Scientist: The target is a transcriptional regulator from Lactobacillaceae, with this sequence: MVKRRTLTREKVLVQANQLITEHGIDHLTIRELATALDVRPQSIYNYVSSLNDLVDQVGLDFVQRLGERLLEQLVGLAGNQALMVFAREMRRTCQQQPQLAMRLLNPSELADLTRTHAALVTLYRRMFASLHLEDHGQTRLAEVTLYRSALFGFIVQELGGFLRGTPAQLDQRFDQTMQLAIDQLPV

The starting minibinder is: MSKMTIEEFEELLRSYPSFSSRVVDKIIDFLRSRGEISSEELRRYFKYEPGFQLLKFFKAGEEVLRRI

Folding the sequences together gives this model.
Amino acid sequence: MVKRRTLTREKVLVQANQLITEHGIDHLTIRELATALDVRPQSIYNYVSSLNDLVDQVGLDFVQRLGERLLEQLVGLAGNQALMVFAREMRRTCQQQPQLAMRLLNPSELADLTRTHAALVTLYRRMFASLHLEDHGQTRLAEVTLYRSALFGFIVQELGGFLRGTPAQLDQRFDQTMQLAIDQLPV
Amino acid sequence: MSKMTIEEFEELLRSYPSFSSRVVDKIIDFLRSRGEISSEELRRYFKYEPGFQLLKFFKAGEEVLRRI
Repeated sequence: MVKRRTLTREKVLVQANQLITEHGIDHLTIRELATALDVRPQSIYNYVSSLNDLVDQVGLDFVQRLGERLLEQLVGLAGNQALMVFAREMRRTCQQQPQLAMRLLNPSELADLTRTHAALVTLYRRMFASLHLEDHGQTRLAEVTLYRSALFGFIVQELGGFLRGTPAQLDQRFDQTMQLAIDQLPV
Repeated sequence: MSKMTIEEFEELLRSYPSFSSRVVDKIIDFLRSRGEISSEELRRYFKYEPGFQLLKFFKAGEEVLRRI
């Protein structure tokens, strides 16, 4: 057996995501990650400085993957179409990794994830800037807040199991909820 | 004002490995549907088109913007 394949940051993050899916984010440890990768914990520390840094890198990767998917879908779209695509993709991405998503939707925990927090802020800023929804005025702040609140609120309720219905019914309800919020925006 | 062809812009985008072939293809298809472009038109897309604004979320996209 030849063990010449080197550990990479990508391999570390992929394995961390798998452990989060299988065991939950609250059970993630550097030791468990090292065991899963068949390396010593010291090898993991070549890529991360702490468990919090590991989670921050996983969160950053999540936001970057969201950004990549959005980029693929948003070319050629404008106005309310772009806002609906953003909402659907956010929901879909959160559904693919619900344990991580619930951590990132918690403001106190997100604040401790410095790189992830900055990336999310940048992602929203780019999205709203292109639609002229960056606003220092009171009215547009309220409508943007409504859109973001509806989006976060629906996703949190859905991931927490507070919404009843078939998948198709929840898809329709999500679209209807977001369309109501989008209708208030000057797009 | 410098002038850039769609083919030159495509080559620039593909020089950054962080952009997938699918993303580059969609961008170039969009530009070809609009006809010939100029650097000024590209900069307007980076300001007003959601897909092009989102390129700036990535470090490579900000580098591309500086080079057009």

Colleague: All structures and binding effects here are model predictions, so experiments might show something different.

Scientist: What does Q53K do to the binder?

Colleague: Predicted affinity falls. In the binder's fourth helix, Q53 rests against target S130, and lysine does too. Elsewhere, binder L54 gains target M127, while binder Y48 and F57 lose target H132 and V63, respectively. A positive charge near target R126 may be unwelcome. The starting design remains the parent sequence.

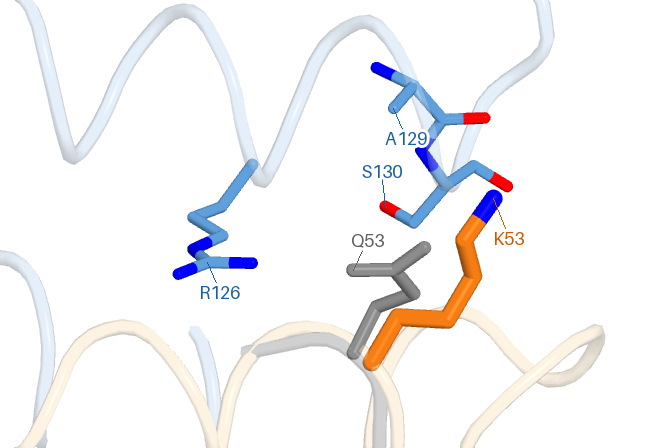
Q53K is shown near target R126, A129 and S130, with the old side chain gray, the new one orange and target residues blue. Here and below, any dashes link polar atoms that lie close in one sampled model; the text follows the consensus of the predictions, so the two can differ.

Scientist: What about P50L, in the same helix?

Colleague: That variant is a poorer predicted binder, so proline stays. P50 nestles among target L74, L77, A78, A82 and S130. Leucine keeps L74 and S130 and reaches M127, but gives up L77, A78 and A82. The compact proline ring probably fits better against the target's loop.

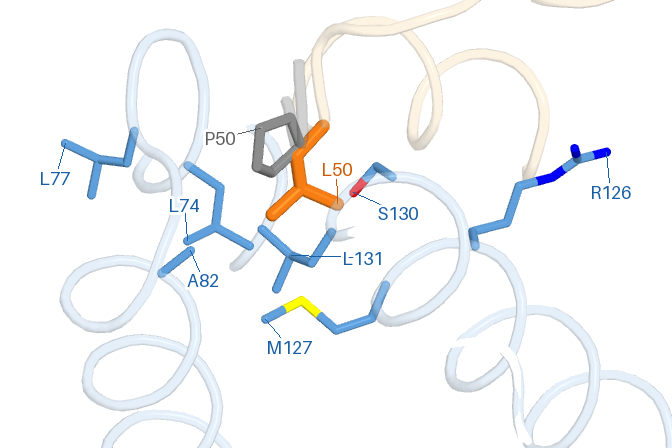
P50L is shown among target L74, L77, A82, M127 and S130.

Scientist: And R22K, in the binder's second helix?

Colleague: Predicted affinity is about the same. Both side chains form a salt bridge with target E72, so either positive residue seems to serve. Binder F57 loses touch with target G67, at no evident cost. The parent sequence keeps R22.

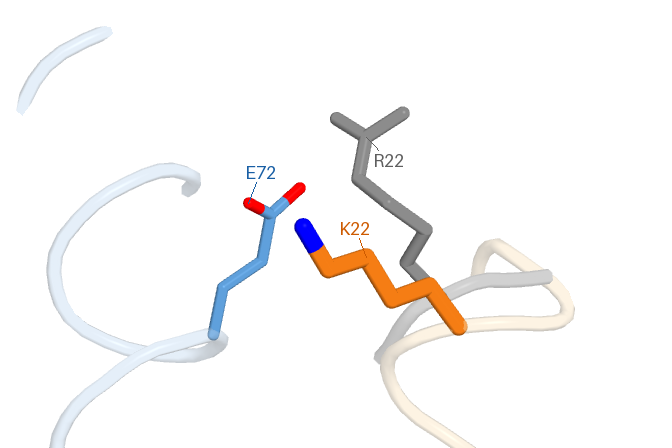
R22K is shown beside target E72.

Scientist: Back in the fourth helix, how does K56L fare?

Colleague: Predicted affinity rises. Binder K56 lies against target R126, which puts two positive charges close together. Leucine keeps that contact without the charge, so the gain probably comes from relieving repulsion. This variant becomes the parent sequence.

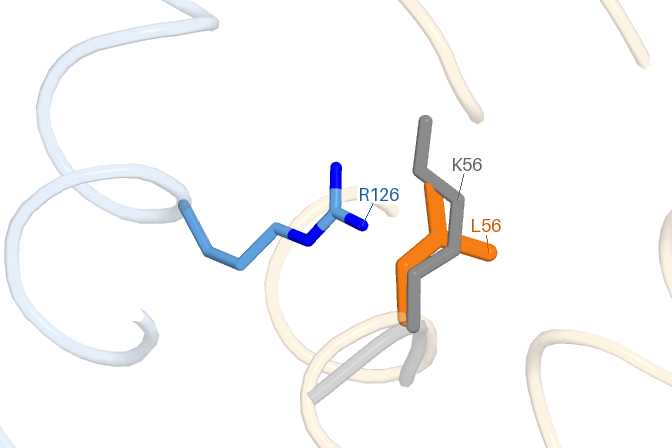
K56L is shown beside target R126.

Scientist: What does Q53K do with L56 in place?

Colleague: Predicted affinity is much lower, and Q53 stays. Glutamine touches target S130, but the lysine variant has no reliable placement on the target, so its contacts can't be read. Lysine is unfavorable in both backgrounds, which would fit repulsion from target R126, though that doesn't explain the larger drop here.

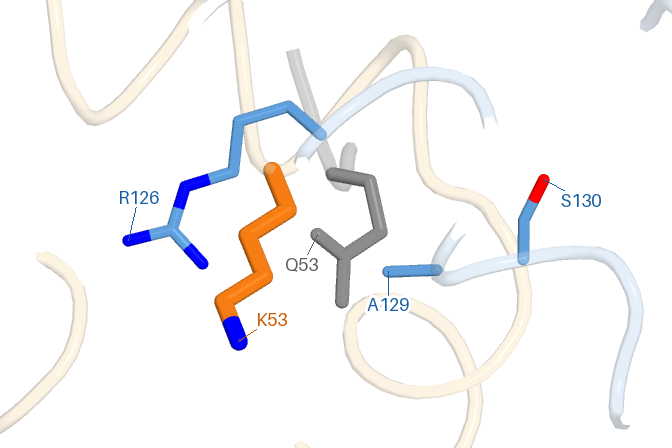
Q53K is shown near target R126, A129 and S130, with the variant laid onto the parent's pose.

Scientist: What happens with F57W?

Colleague: Predicted affinity decreases. Binder F57, in the fourth helix, sits against a helical patch of the target made of V63, Q64, G67, A119, T122 and L123. Tryptophan keeps those contacts, reaches target R126, and adds hydrogen bonds to T122 and the backbone of A119. The contacts don't explain the loss, although the larger ring may be harder to accommodate. F57 is retained.

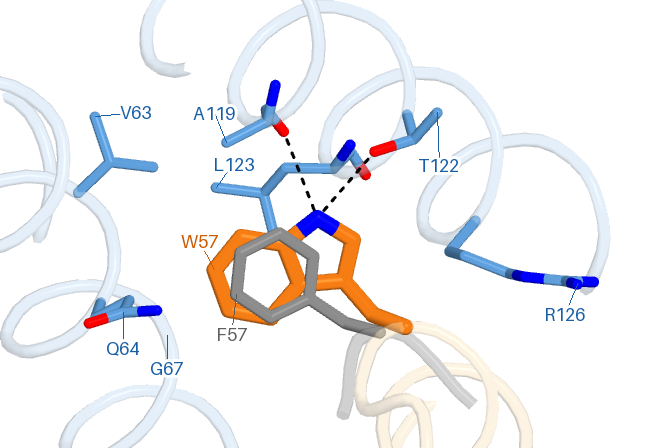
F57W is shown with target V63, Q64, G67, A119, T122, L123 and R126.

Scientist: Suppose R22G, F57Y and F58S come together?

Colleague: The result is a far poorer predicted binder, with no dependable bound arrangement, and it is set aside. Glycine removes the side chain that pairs with target E72, and tyrosine adds a hydroxyl at a largely nonpolar patch. Serine replaces the ring of F58, a binder loop residue that covers target G67, E68 and L71. Any of these could contribute.

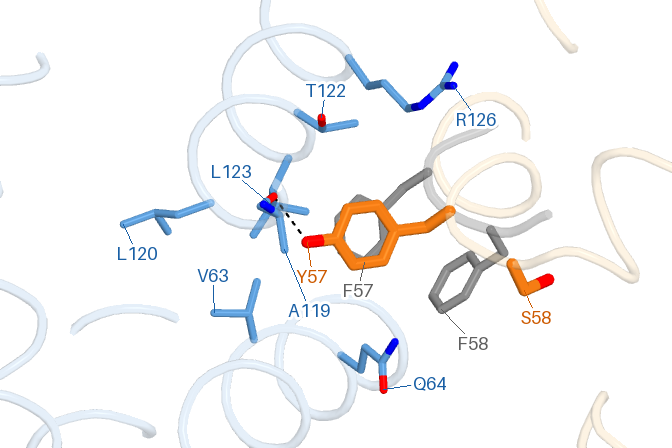
F57Y and F58S are shown with target V63, Q64, A119, T122 and L123.

Scientist: And F58N alone?

Colleague: Predicted affinity falls sharply, and the binder's position becomes uncertain. Target G67 has no side chain, leaving room for a flat ring to lie on the helix beside L71. Small, polar asparagine is probably a poor substitute there, so the parent sequence keeps F58.

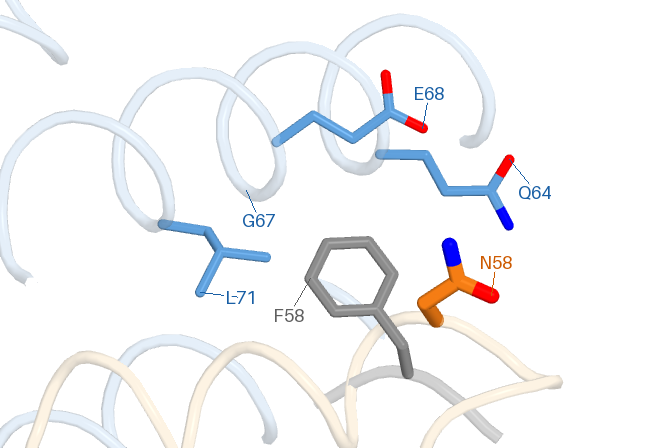
F58N is shown near target Q64, G67, E68 and L71.

Scientist: How about P50G, L56A and F58V?

Colleague: Predicted affinity is far lower, and none is carried forward. Each mutation shrinks an interface residue: binder P50 meets target L77, A78, A82 and S130, L56 meets target R126, and F58 covers the surface around target G67. Lost packing is a plausible cause, but no trustworthy complex emerges, and the effects can't be separated.

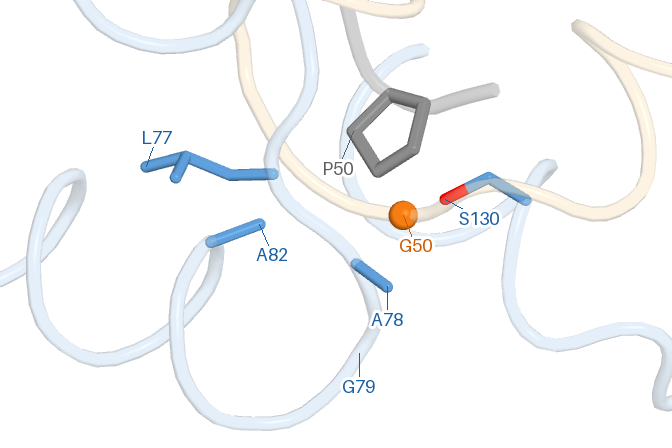
P50G is shown near target L77, A78, A82 and S130, with the variant laid onto the parent's pose.

Scientist: What does E62Q do in the binder's fifth helix?

Colleague: Predicted affinity is essentially unchanged. E62 forms a salt bridge with target R126 in the starting design but only grazes it in the parent sequence. Glutamine makes no lasting contact, and binder P50 loses target L77. The charge pair seems to contribute little, and E62 stays.

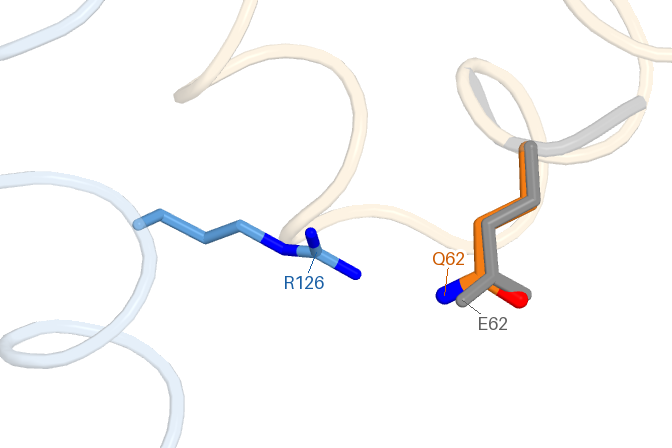
E62Q is shown with target R126.

Scientist: What comes of E49Q, G51A and A60G together?

Colleague: This variant is a better predicted binder and becomes the parent sequence. In the fourth helix, G51 only brushes target L71, L74 and V75, whereas alanine settles against L74 and V75. Binder loop position 49 skims target L77 and S130 before and after, adding a faint contact with G76, while loop position 60 has no steady contact either way. Binder Q53 also gains target R126, and F57 loses target G67. The new methyl group may fill a small hydrophobic gap, but no variant isolates its effect.

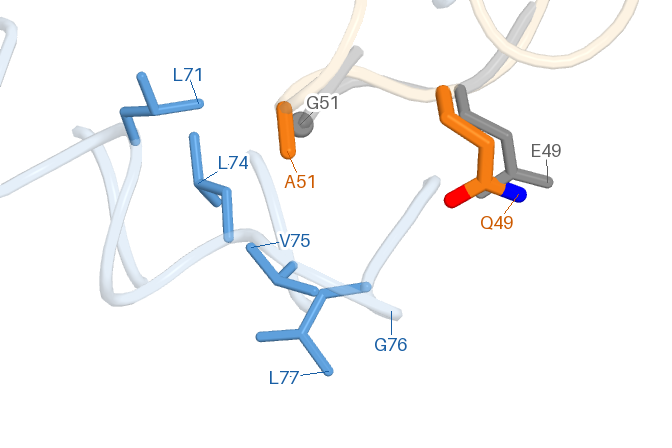
G51A and E49Q are shown with target L71, L74, V75, G76 and L77.

Scientist: And the combination of I27V, P50I and L54D?

Colleague: Predicted affinity decreases greatly, leaving the parent sequence as it is. The new contacts are unknown, because the variant can't be placed with confidence. Binder L54 ordinarily lies on target L70 and L71, where burying a charged aspartate would probably be costly. However, isoleucine also replaces the proline beside the target's loop, and valine shortens I27, which lightly touches target L71 and V75, so the cause may be shared.

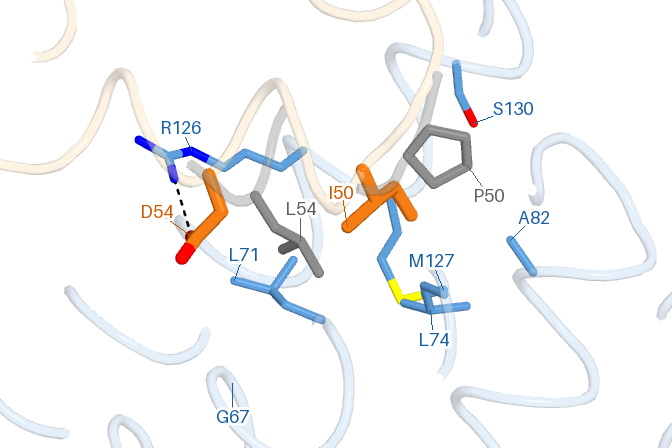
P50I and L54D are shown with target G67, L71, L74, A82, M127 and S130.

Scientist: What is the effect of A51Y?

Colleague: It gives a much poorer predicted binder, so A51 remains. Tyrosine keeps alanine's contacts with target L74 and V75 and adds L71, but neighboring binder P50 loses target L74 and L77. This suggests that the site has room for a methyl group, while a bulky ring disturbs the packing next door.

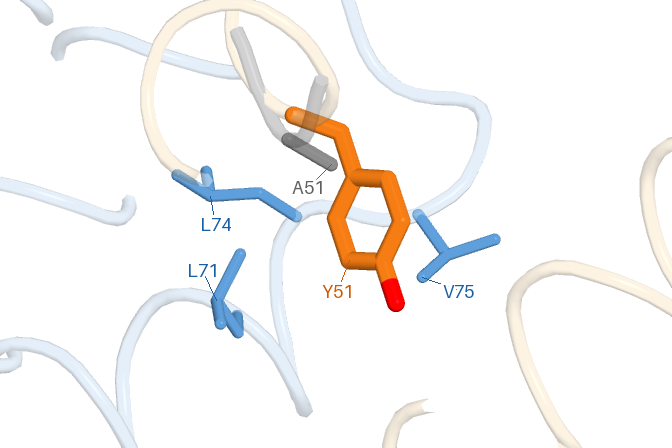
A51Y is shown against target L71, L74 and V75.

Scientist: How does V23M fare in the second helix?

Colleague: Predicted affinity increases, and M23 joins the parent sequence. Valine contacts target L71 and E72, while methionine lies across target E68 and L71. Binder I27 now rests on L71 too, as binder F58 loses it. The longer, flexible side chain may pack more snugly along this target helix.

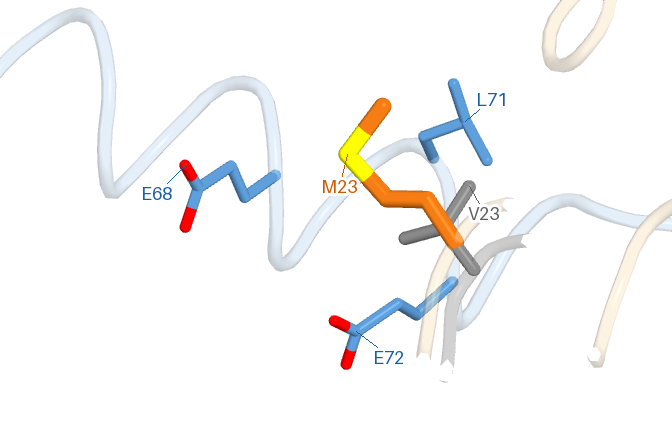
V23M is shown beside target E68, L71 and E72.

Scientist: What about P50V, A51D and F57A together?

Colleague: Predicted affinity falls steeply, with no credible bound structure, and the mutations are dropped. Valine replaces the proline that fits against target L74, A78, M127 and S130. Aspartate brings a charge to where A51 meets nonpolar target L74 and V75, and alanine removes the ring from the patch around target V63 and L123. Each could hurt, but their shares are unknown.

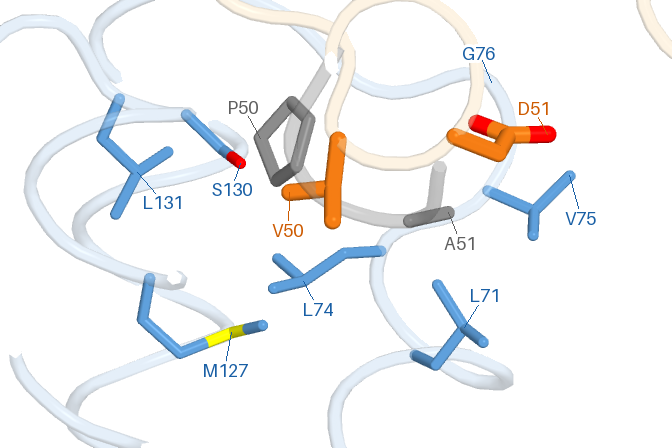
P50V and A51D are shown with target L71, L74, V75, M127 and S130.

Scientist: And M23R?

Colleague: Predicted affinity is much lower, so M23 stays. Arginine keeps methionine's contacts with target E68 and L71 and even adds a salt bridge to E68, so the contacts alone don't account for the drop. Perhaps a charge is costly beside hydrophobic target L71, or near the binder's own R22 and K26.

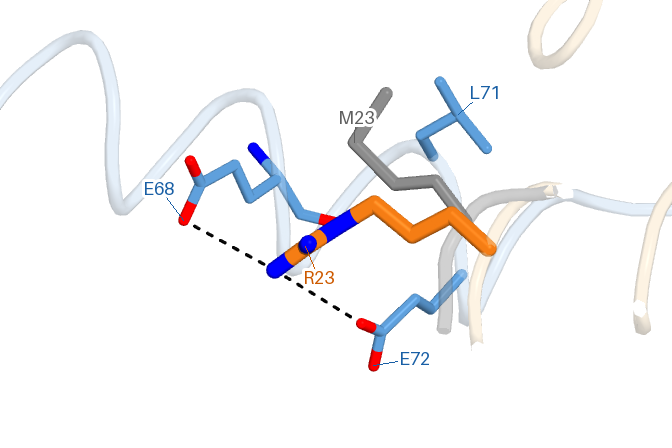
M23R is shown beside target E68, L71 and E72.

Scientist: Which design is best overall?

Colleague: The one carrying V23M, E49Q, G51A, K56L and A60G. Its predicted affinity is far higher than the starting design's, and its interface is modelled with confidence. Its sequence is: MSKMTIEEFEELLRSYPSFSSRMVDKIIDFLRSRGEISSEELRRYFKYQPAFQLLLFFKGGEEVLRRI

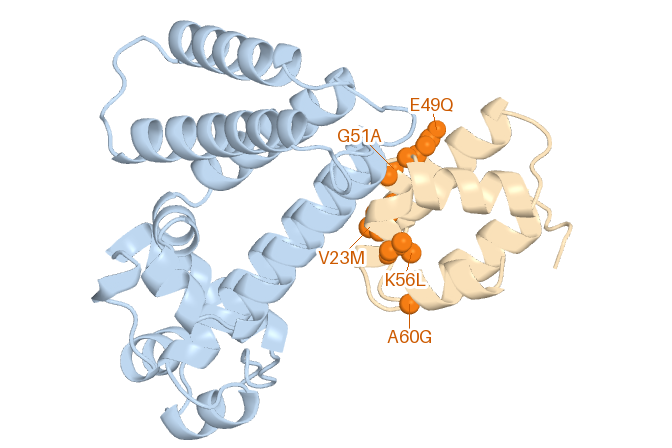
The final complex is shown with the target pale blue, the binder pale orange and the side chains that differ from the start as orange spheres.

Scientist: So what does this target want from a binder?

Colleague: The predictions favor closely fitted nonpolar side chains in and around the binder's fourth helix. That means compact P50 by target L74 and A78, small A51 against target L74 and V75, and phenylalanines at 57 and 58, by target L123 and G67, respectively. Binder L54 and L55, along with M23 and I27 from the second helix, gather around target L71. Support for A51 comes partly from combined mutations, L54 and I27 change only in combinations, and L55 is never varied.

Around this core, the predictions favor uncharged Q53 and L56 near target R126, and accept arginine or lysine at binder position 22, opposite target E72. They disfavor lysine at binder position 53 or 56, arginine at 23, and a small polar residue at 58. They also caution against enlarging a side chain just to add contacts, since tyrosine at 51 and tryptophan at 57 each touch more of the target yet lower predicted affinity.